Engineer: The target is a YitT family protein from Neobacillus, possibly a single domain of it.

Target sequence: MKKTIQDCLYILLGSLIISNSSEVVLDVLTNRLSRGITVLEGRGGYTGDNKDVLYIVINKREIVRLKNLIYEVDANAYVTVHHVQEMMGTGYKVGKKHLNVG

Starting nanobody sequence: QVQLAESGGGLVQPGGSLRLSCSASGGTSSILEMGWYRQAPGKQRELVASIYLEAQKLTNYADSVKGRFTISRDNVEKRVYLEMNNLKPEDTAVYYCNARTRRTQYWGQGTQVTVSS

Folding the sequences together gives this model.
Amino acid sequence: MKKTIQDCLYILLGSLIISNSSEVVLDVLTNRLSRGITVLEGRGGYTGDNKDVLYIVINKREIVRLKNLIYEVDANAYVTVHHVQEMMGTGYKVGKKHLNVG
Amino acid sequence: QVQLAESGGGLVQPGGSLRLSCSASGGTSSILEMGWYRQAPGKQRELVASIYLEAQKLTNYADSVKGRFTISRDNVEKRVYLEMNNLKPEDTAVYYCNARTRRTQYWGQGTQVTVSS
């Protein structure tokens, strides 16, 4: 099935990000993408080390920009991307009139 | 606890060049981004240029200075530079070094840049 360019622009992707420079990545993504980011507290299953996991939901058209920003900070970051079937709520964009700090 | 020292301002003719320097000392490990703001009399302080310290080339420039000003950093010391070329009278202002953490900002004392015939 072929989709229009408009349809592709509304596809939502979720991304989990693990980086040794997570504070810098968080700051860069918050300021450059204007997206709300959730920090999840995690622990490495092999190392036992505490780590932050960043979670962000983006439009599919933003994936290249997201990856470029992350890897400019940490070329070894782990980034997963998955389709978001449905998102309920109004607060995923930072700087939009519906978004509050979250 | 973070101290910023600027240098390099002065009087220059239109079309001239200046290089500003800013060094950070004290508890600098939490600084994410450094840069330069400017304030002309009666106007609000505005961003001129900034650079992330832990990223390779993440910079930001005001539209009015793109192509004329270049921000850079010294990897060995916590120091940033602003190379200002093709200066115009509207660039006249006090230039302040800024260092930003996640939650707060630090400011230098300011250095005057005057572009006049």

Analyst: Every structure here is computed rather than measured, and every verdict on binding comes from a predicted interface score.

Engineer: Numbering sequentially along each chain, what does L58Y do in the nanobody's CDR2?

Analyst: It is predicted to be strongly deleterious. Leu58 rests against the target's Val28 and Glu72. Tyrosine may be too bulky for that spot, but the candidate has no reliable pose to show it. The starting design remains the incumbent.

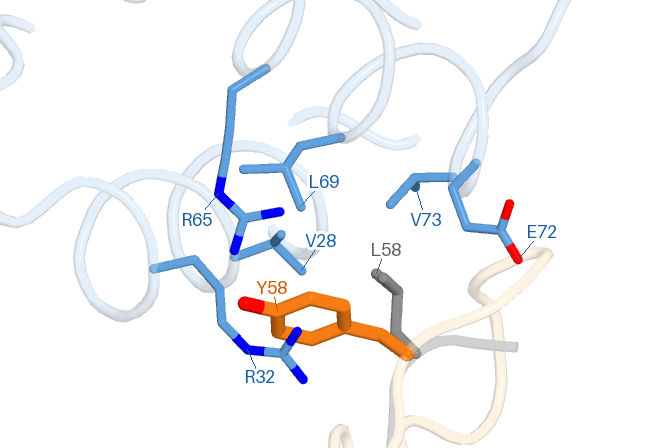
L58Y near target Val28, Leu69 and Glu72, with the candidate laid onto the earlier pose, the old side chain gray, the new one orange and target residues blue. These views use one predicted model apiece and draw its polar contacts as dashes; the discussion ignores those that don't recur across predictions.

Engineer: What about Y52L, in the same loop?

Analyst: That scores far below the incumbent. Tyr52 hydrogen-bonds to the target's Asp27 and Asn31 while packing against Asp27 and Val28. The candidate's placement is uncertain, but leucine's side chain cannot form hydrogen bonds, which is a likely cost.

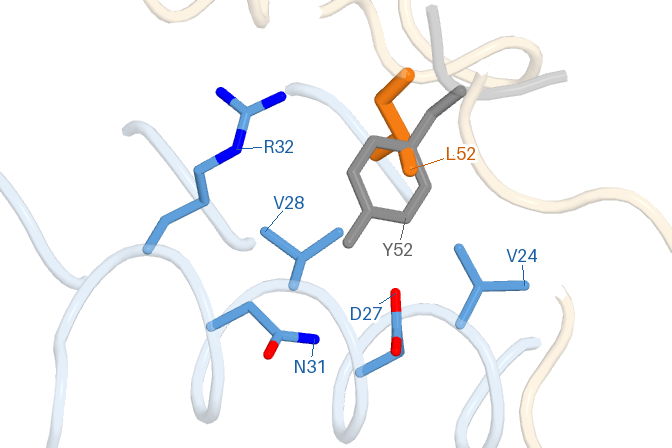
Y52L beside target Asp27, Val28 and Asn31.

Engineer: And R100Y, in CDR3?

Analyst: The mutation is predicted to be deleterious. Arg100 forms a salt bridge with the target's Asp27, and uncharged tyrosine cannot replace that pairing. Where its ring would sit is unclear, since no dependable pose emerges.

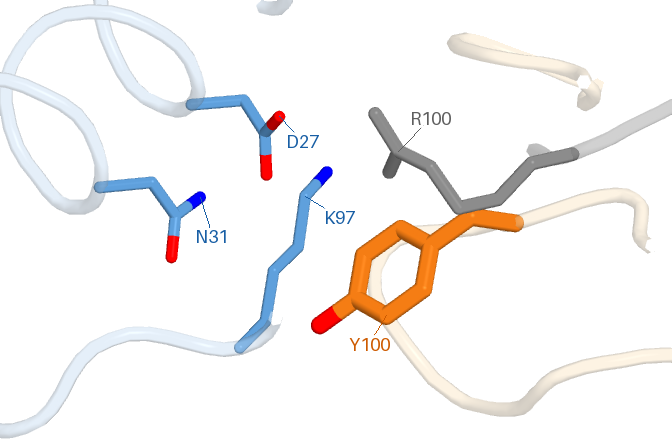
R100Y with target Asp27, Asn31 and Lys97.

Engineer: How does A55N fare in CDR2?

Analyst: It scores below the incumbent. Ala55 touches the target's Val73, a small nonpolar contact that a larger, polar amide may suit poorly. That is only an inference, as the candidate cannot be placed with confidence.

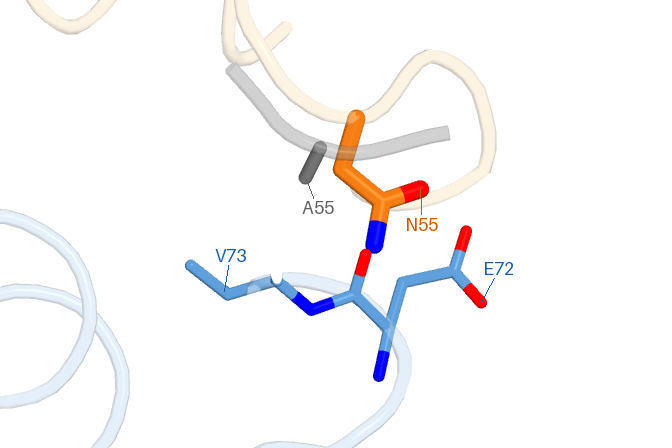
A55N near target Glu72 and Val73, with the candidate laid onto the earlier pose.

Engineer: What does Y52R do?

Analyst: It is predicted to be highly deleterious. Arginine could in principle pair with the target's Asp27, but no convincing pose results. A flexible, charged chain seems a poor substitute for a rigid ring that both packs on target Val28 and positions a hydroxyl.

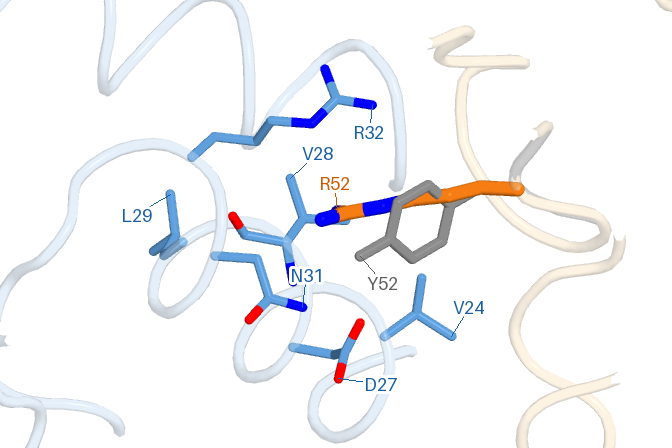
Y52R near target Asp27, Val28 and Asn31, with the candidate laid onto the earlier pose.

Engineer: And Y52A?

Analyst: Alanine scores far below the incumbent. A methyl group offers neither tyrosine's hydrogen bonds to target Asp27 and Asn31 nor its broad packing surface. With both removed and the pose unresolved, this candidate cannot tell us which matters more.

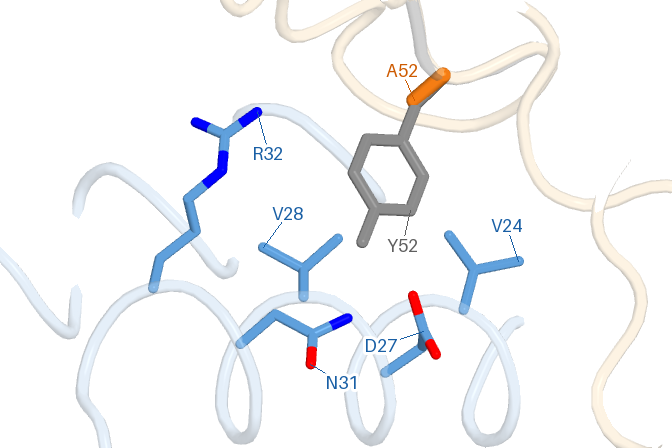
Y52A near target Asp27, Val28 and Asn31, with the candidate laid onto the earlier pose.

Engineer: What comes of R100N?

Analyst: The prediction is strongly deleterious. Asparagine is polar, but it is shorter than arginine and has no charge to pair with the target's Asp27. Losing that salt bridge is a plausible cause, though the candidate's pose is too uncertain to confirm it.

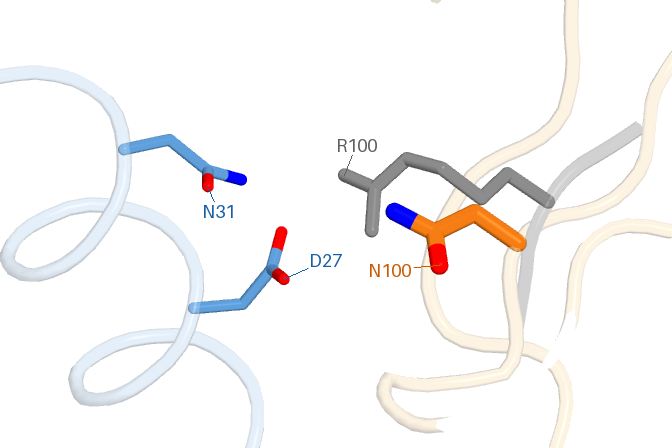
R100N with target Asp27 and Asn31.

Engineer: What about T101N, next door in CDR3?

Analyst: It scores above the incumbent and takes its place. Neither Thr101 nor Asn101 keeps a steady contact with the target, although the nanobody's Leu32 now also packs against target Val24. Position 101 lies between two arginines that bind the target, so it may influence how the loop sits, but its own contacts do not explain the gain.

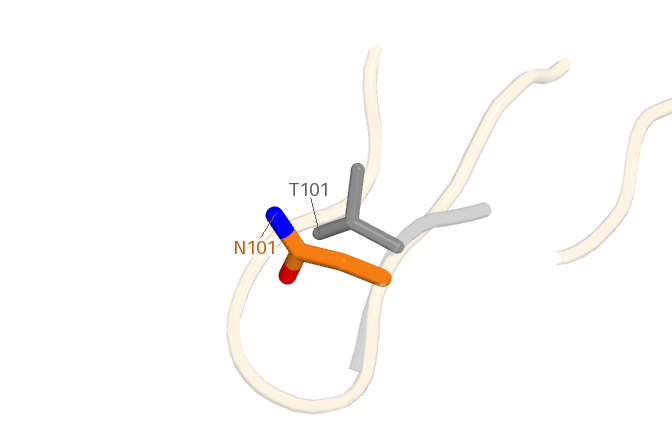
T101N, with no target residue close enough to be drawn.

Engineer: With Asn101 in place, what does L32I do in CDR1?

Analyst: It is predicted to be beneficial, so this candidate becomes the incumbent. Leu32 lies against the target's Glu23, Val24 and Asp27. Ile32 keeps Val24 and Asp27 and lets go of Glu23, while the nanobody's Arg102 gains packing on Asp27. Isoleucine is similarly hydrophobic but branches nearer the backbone, and that shape may fit this helix surface better.

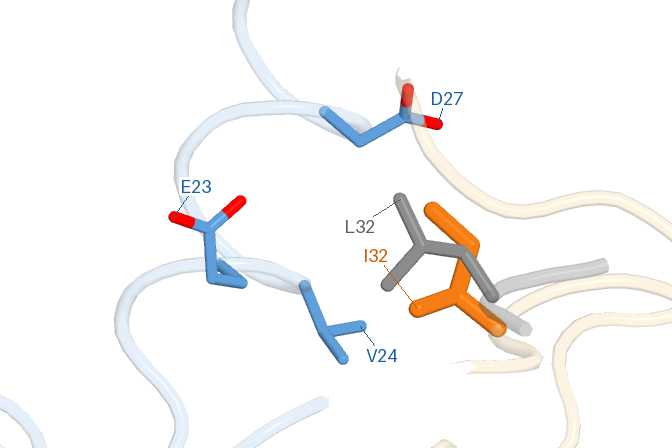
L32I beside target Glu23, Val24 and Asp27.

Engineer: How about Q56P in CDR2?

Analyst: Proline scores above the incumbent and is carried forward with Asn101 and Ile32. Gln56 makes a backbone-to-backbone hydrogen bond with the target's Glu72, whereas Pro56 has no lasting target contact. Meanwhile, the nanobody's Leu58 gains packing against target Leu69. Proline restricts the backbone, so it may favor a loop shape whose hydrophobic fit outweighs the lost bond.

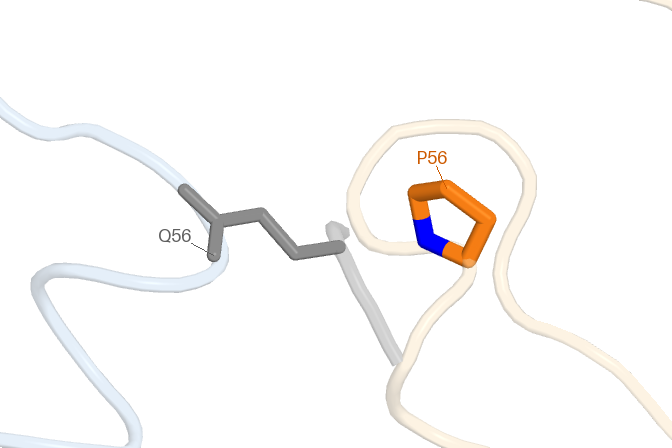
Q56P, with the old binder laid onto the new pose and no target residue close enough to be drawn.

Engineer: What does R100Y do on this background?

Analyst: It is again predicted to be deleterious. The salt bridge to target Asp27 disappears, and Tyr100 only grazes that residue. The nanobody's Glu33 also ends up close to Asp27, putting negative charges together. This suggests that Arg100 both attracts the aspartate and offsets the nanobody's own nearby acid.

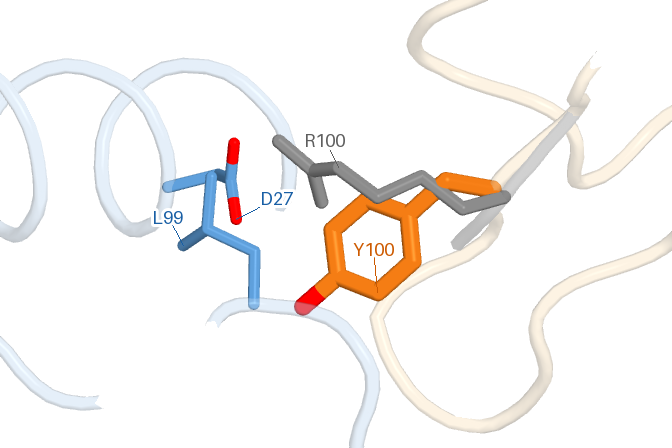
R100Y with target Asp27 and Leu99, the old binder laid onto the new pose.

Engineer: And S30N, in CDR1?

Analyst: That is predicted to be neutral, and the incumbent keeps Ser30. Neither serine nor asparagine engages the target consistently here, so exchanging one small polar side chain for another presumably matters little.

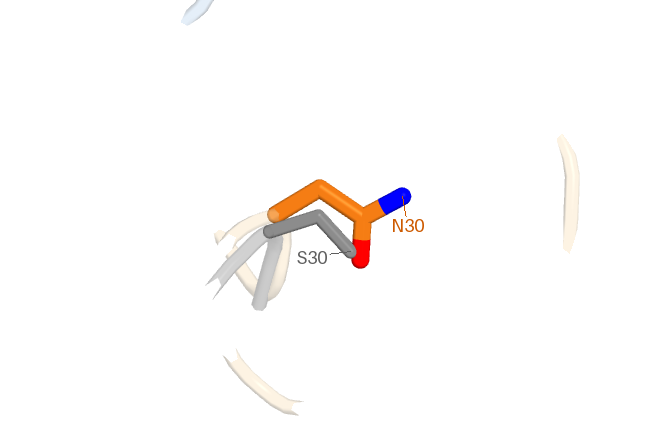
S30N, with no target residue close enough to be drawn.

Engineer: What happens with Y52F?

Analyst: It scores far below the incumbent. Phe52 still packs on the target's Val28, but loses the hydrogen bonds to Asp27 and Asn31 and the packing on Asp27. The nanobody's Glu54 also loses its hydrogen bond to target Ser21. Since the mutation removes only the hydroxyl, it is good evidence that a ring alone is not enough.

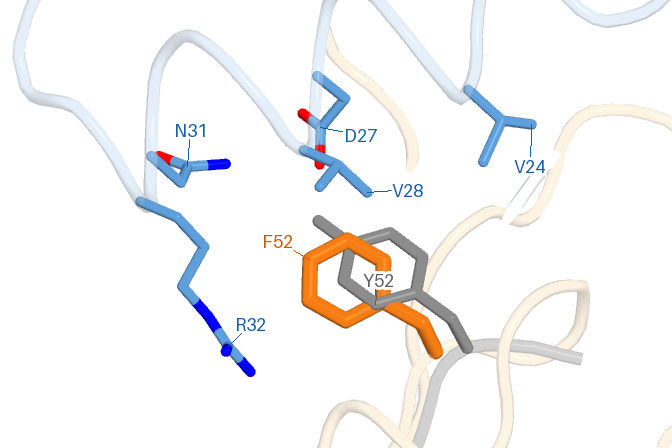
Y52F beside target Asp27, Val28 and Asn31.

Engineer: And Y52L, this time in the current incumbent?

Analyst: The predicted effect is strongly deleterious here too. Leu52 retains only the packing against target Val28, with no hydrogen bond to Asp27 or Asn31. Like phenylalanine, it appears to serve the nonpolar part of the site and leave the polar part unsatisfied.

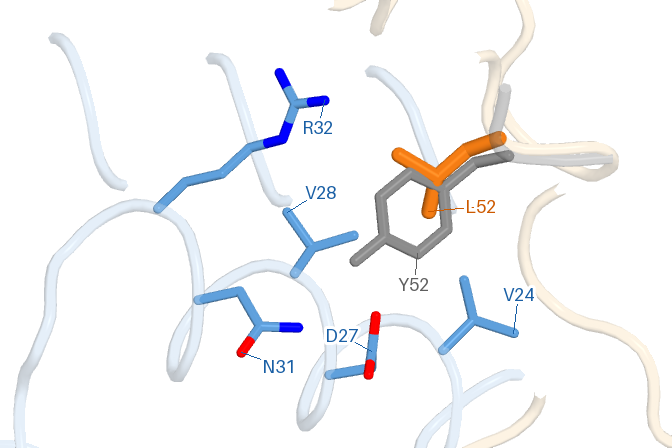
Y52L in the updated design, beside target Asp27, Val28 and Asn31.

Engineer: What about Y52W?

Analyst: Tryptophan scores about level with the incumbent, so Tyr52 stays. Trp52 keeps a hydrogen bond to the target's Asp27, presumably through its indole NH, and packs on Val28, Asn31 and Arg32, though it no longer bonds to Asn31. Elsewhere, the nanobody's Ile32 picks up target Glu23, and its Asn60 hydrogen-bonds to target Arg32. An aromatic ring carrying a hydrogen-bond donor seems to be what this position needs.

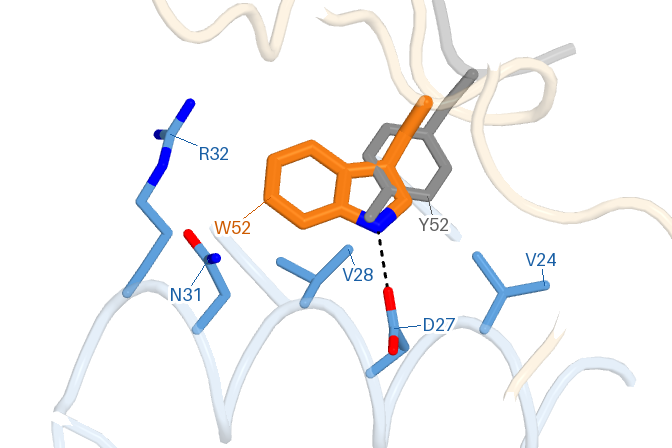
Y52W beside target Asp27, Val28, Asn31 and Arg32.

Engineer: How does R102L fare in CDR3?

Analyst: It is predicted to be severely deleterious. Arg102 forms salt bridges with the target's Glu23 and Asp27 and packs on Leu26 and Asp27. Leu102 touches both acids but can pair with neither, and the Leu26 contact is gone. A hydrocarbon side chain is probably a poor match for this negatively charged patch.

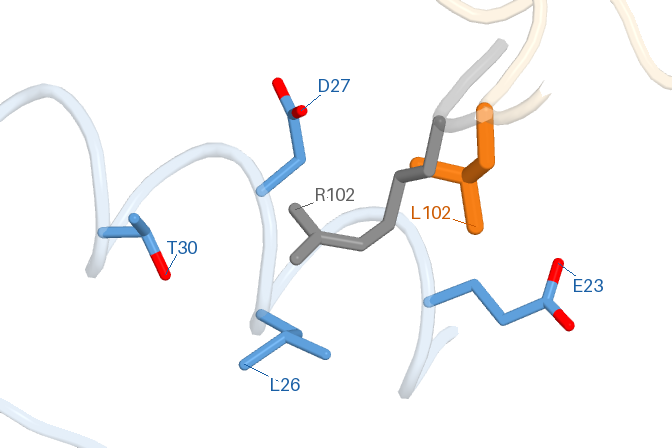
R102L with target Glu23, Leu26, Asp27 and Thr30.

Engineer: What does L58W do?

Analyst: It scores far below the incumbent. Leu58 sits against the target's Val28, Leu69 and Glu72, and Trp58 extends that to Arg32 and Val73. The nanobody's Tyr52 gains packing on target Val24 but loses its hydrogen bond to Asn31. Binder Ile32 also leaves Val24, and binder Glu54 loses its bond to target Ser21. The large ring seems to make room for itself by shifting the rest of the interface.

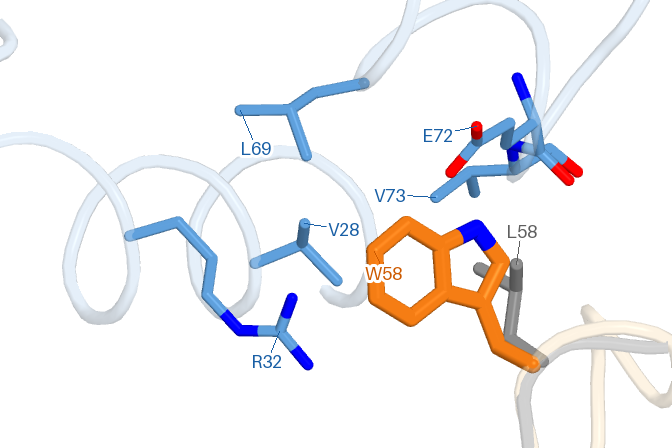
L58W among target Val28, Arg32, Leu69, Glu72 and Val73, with the old binder laid onto the new pose.

Engineer: And L58Y on this background?

Analyst: It is predicted to be deleterious. Tyr58 keeps leucine's contacts with the target's Val28, Leu69 and Glu72 and adds Arg32, so lost contacts do not explain the drop. Together with tryptophan, it suggests that a compact aliphatic side chain fits between these helices better than an aromatic one.

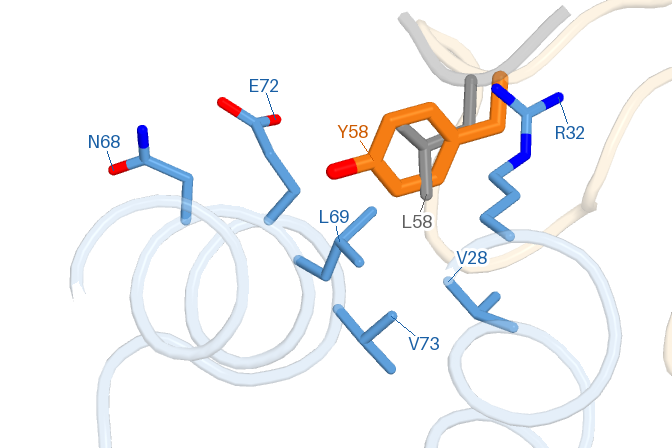
L58Y in the updated design, among target Val28, Arg32, Leu69 and Glu72.

Engineer: Which design comes out best overall?

Analyst: The one carrying T101N, L32I and Q56P. It scores far above the starting design, although its predicted interface is only moderately confident.

Final sequence: QVQLAESGGGLVQPGGSLRLSCSASGGTSSIIEMGWYRQAPGKQRELVASIYLEAPKLTNYADSVKGRFTISRDNVEKRVYLEMNNLKPEDTAVYYCNARNRRTQYWGQGTQVTVSS

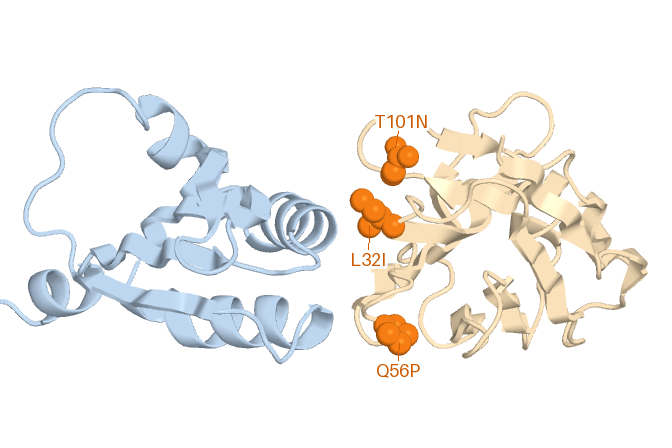
The whole final complex, with the target pale blue, the binder pale orange and the side chains that differ from the start as orange spheres.

Engineer: What does this target want from a binder?

Analyst: The predictions favor an interface centered on the target's Asp27. In the nanobody, that means positive charge at Arg100 and Arg102, the latter also pairing with target Glu23. Position 52 needs an aromatic donor, tyrosine or tryptophan, that hydrogen-bonds to target Asp27 while covering Val28.

Around that center, they favor modest nonpolar side chains: binder Ile32 on target Val24, Ala55 on target Val73, and Leu58 against target Val28 and Leu69. Pro56 and Asn101 appear to help indirectly, while position 30 accepts serine or asparagine. The modelled hydrogen bonds from binder Glu54 to target Ser21 and from the backbone of binder Thr59 to target Arg32 are not tested by mutation.

The predictions argue against uncharged replacements for either arginine, a nonpolar residue or arginine at 52, asparagine at 55, and large aromatics at 58, even when those touch more of the target.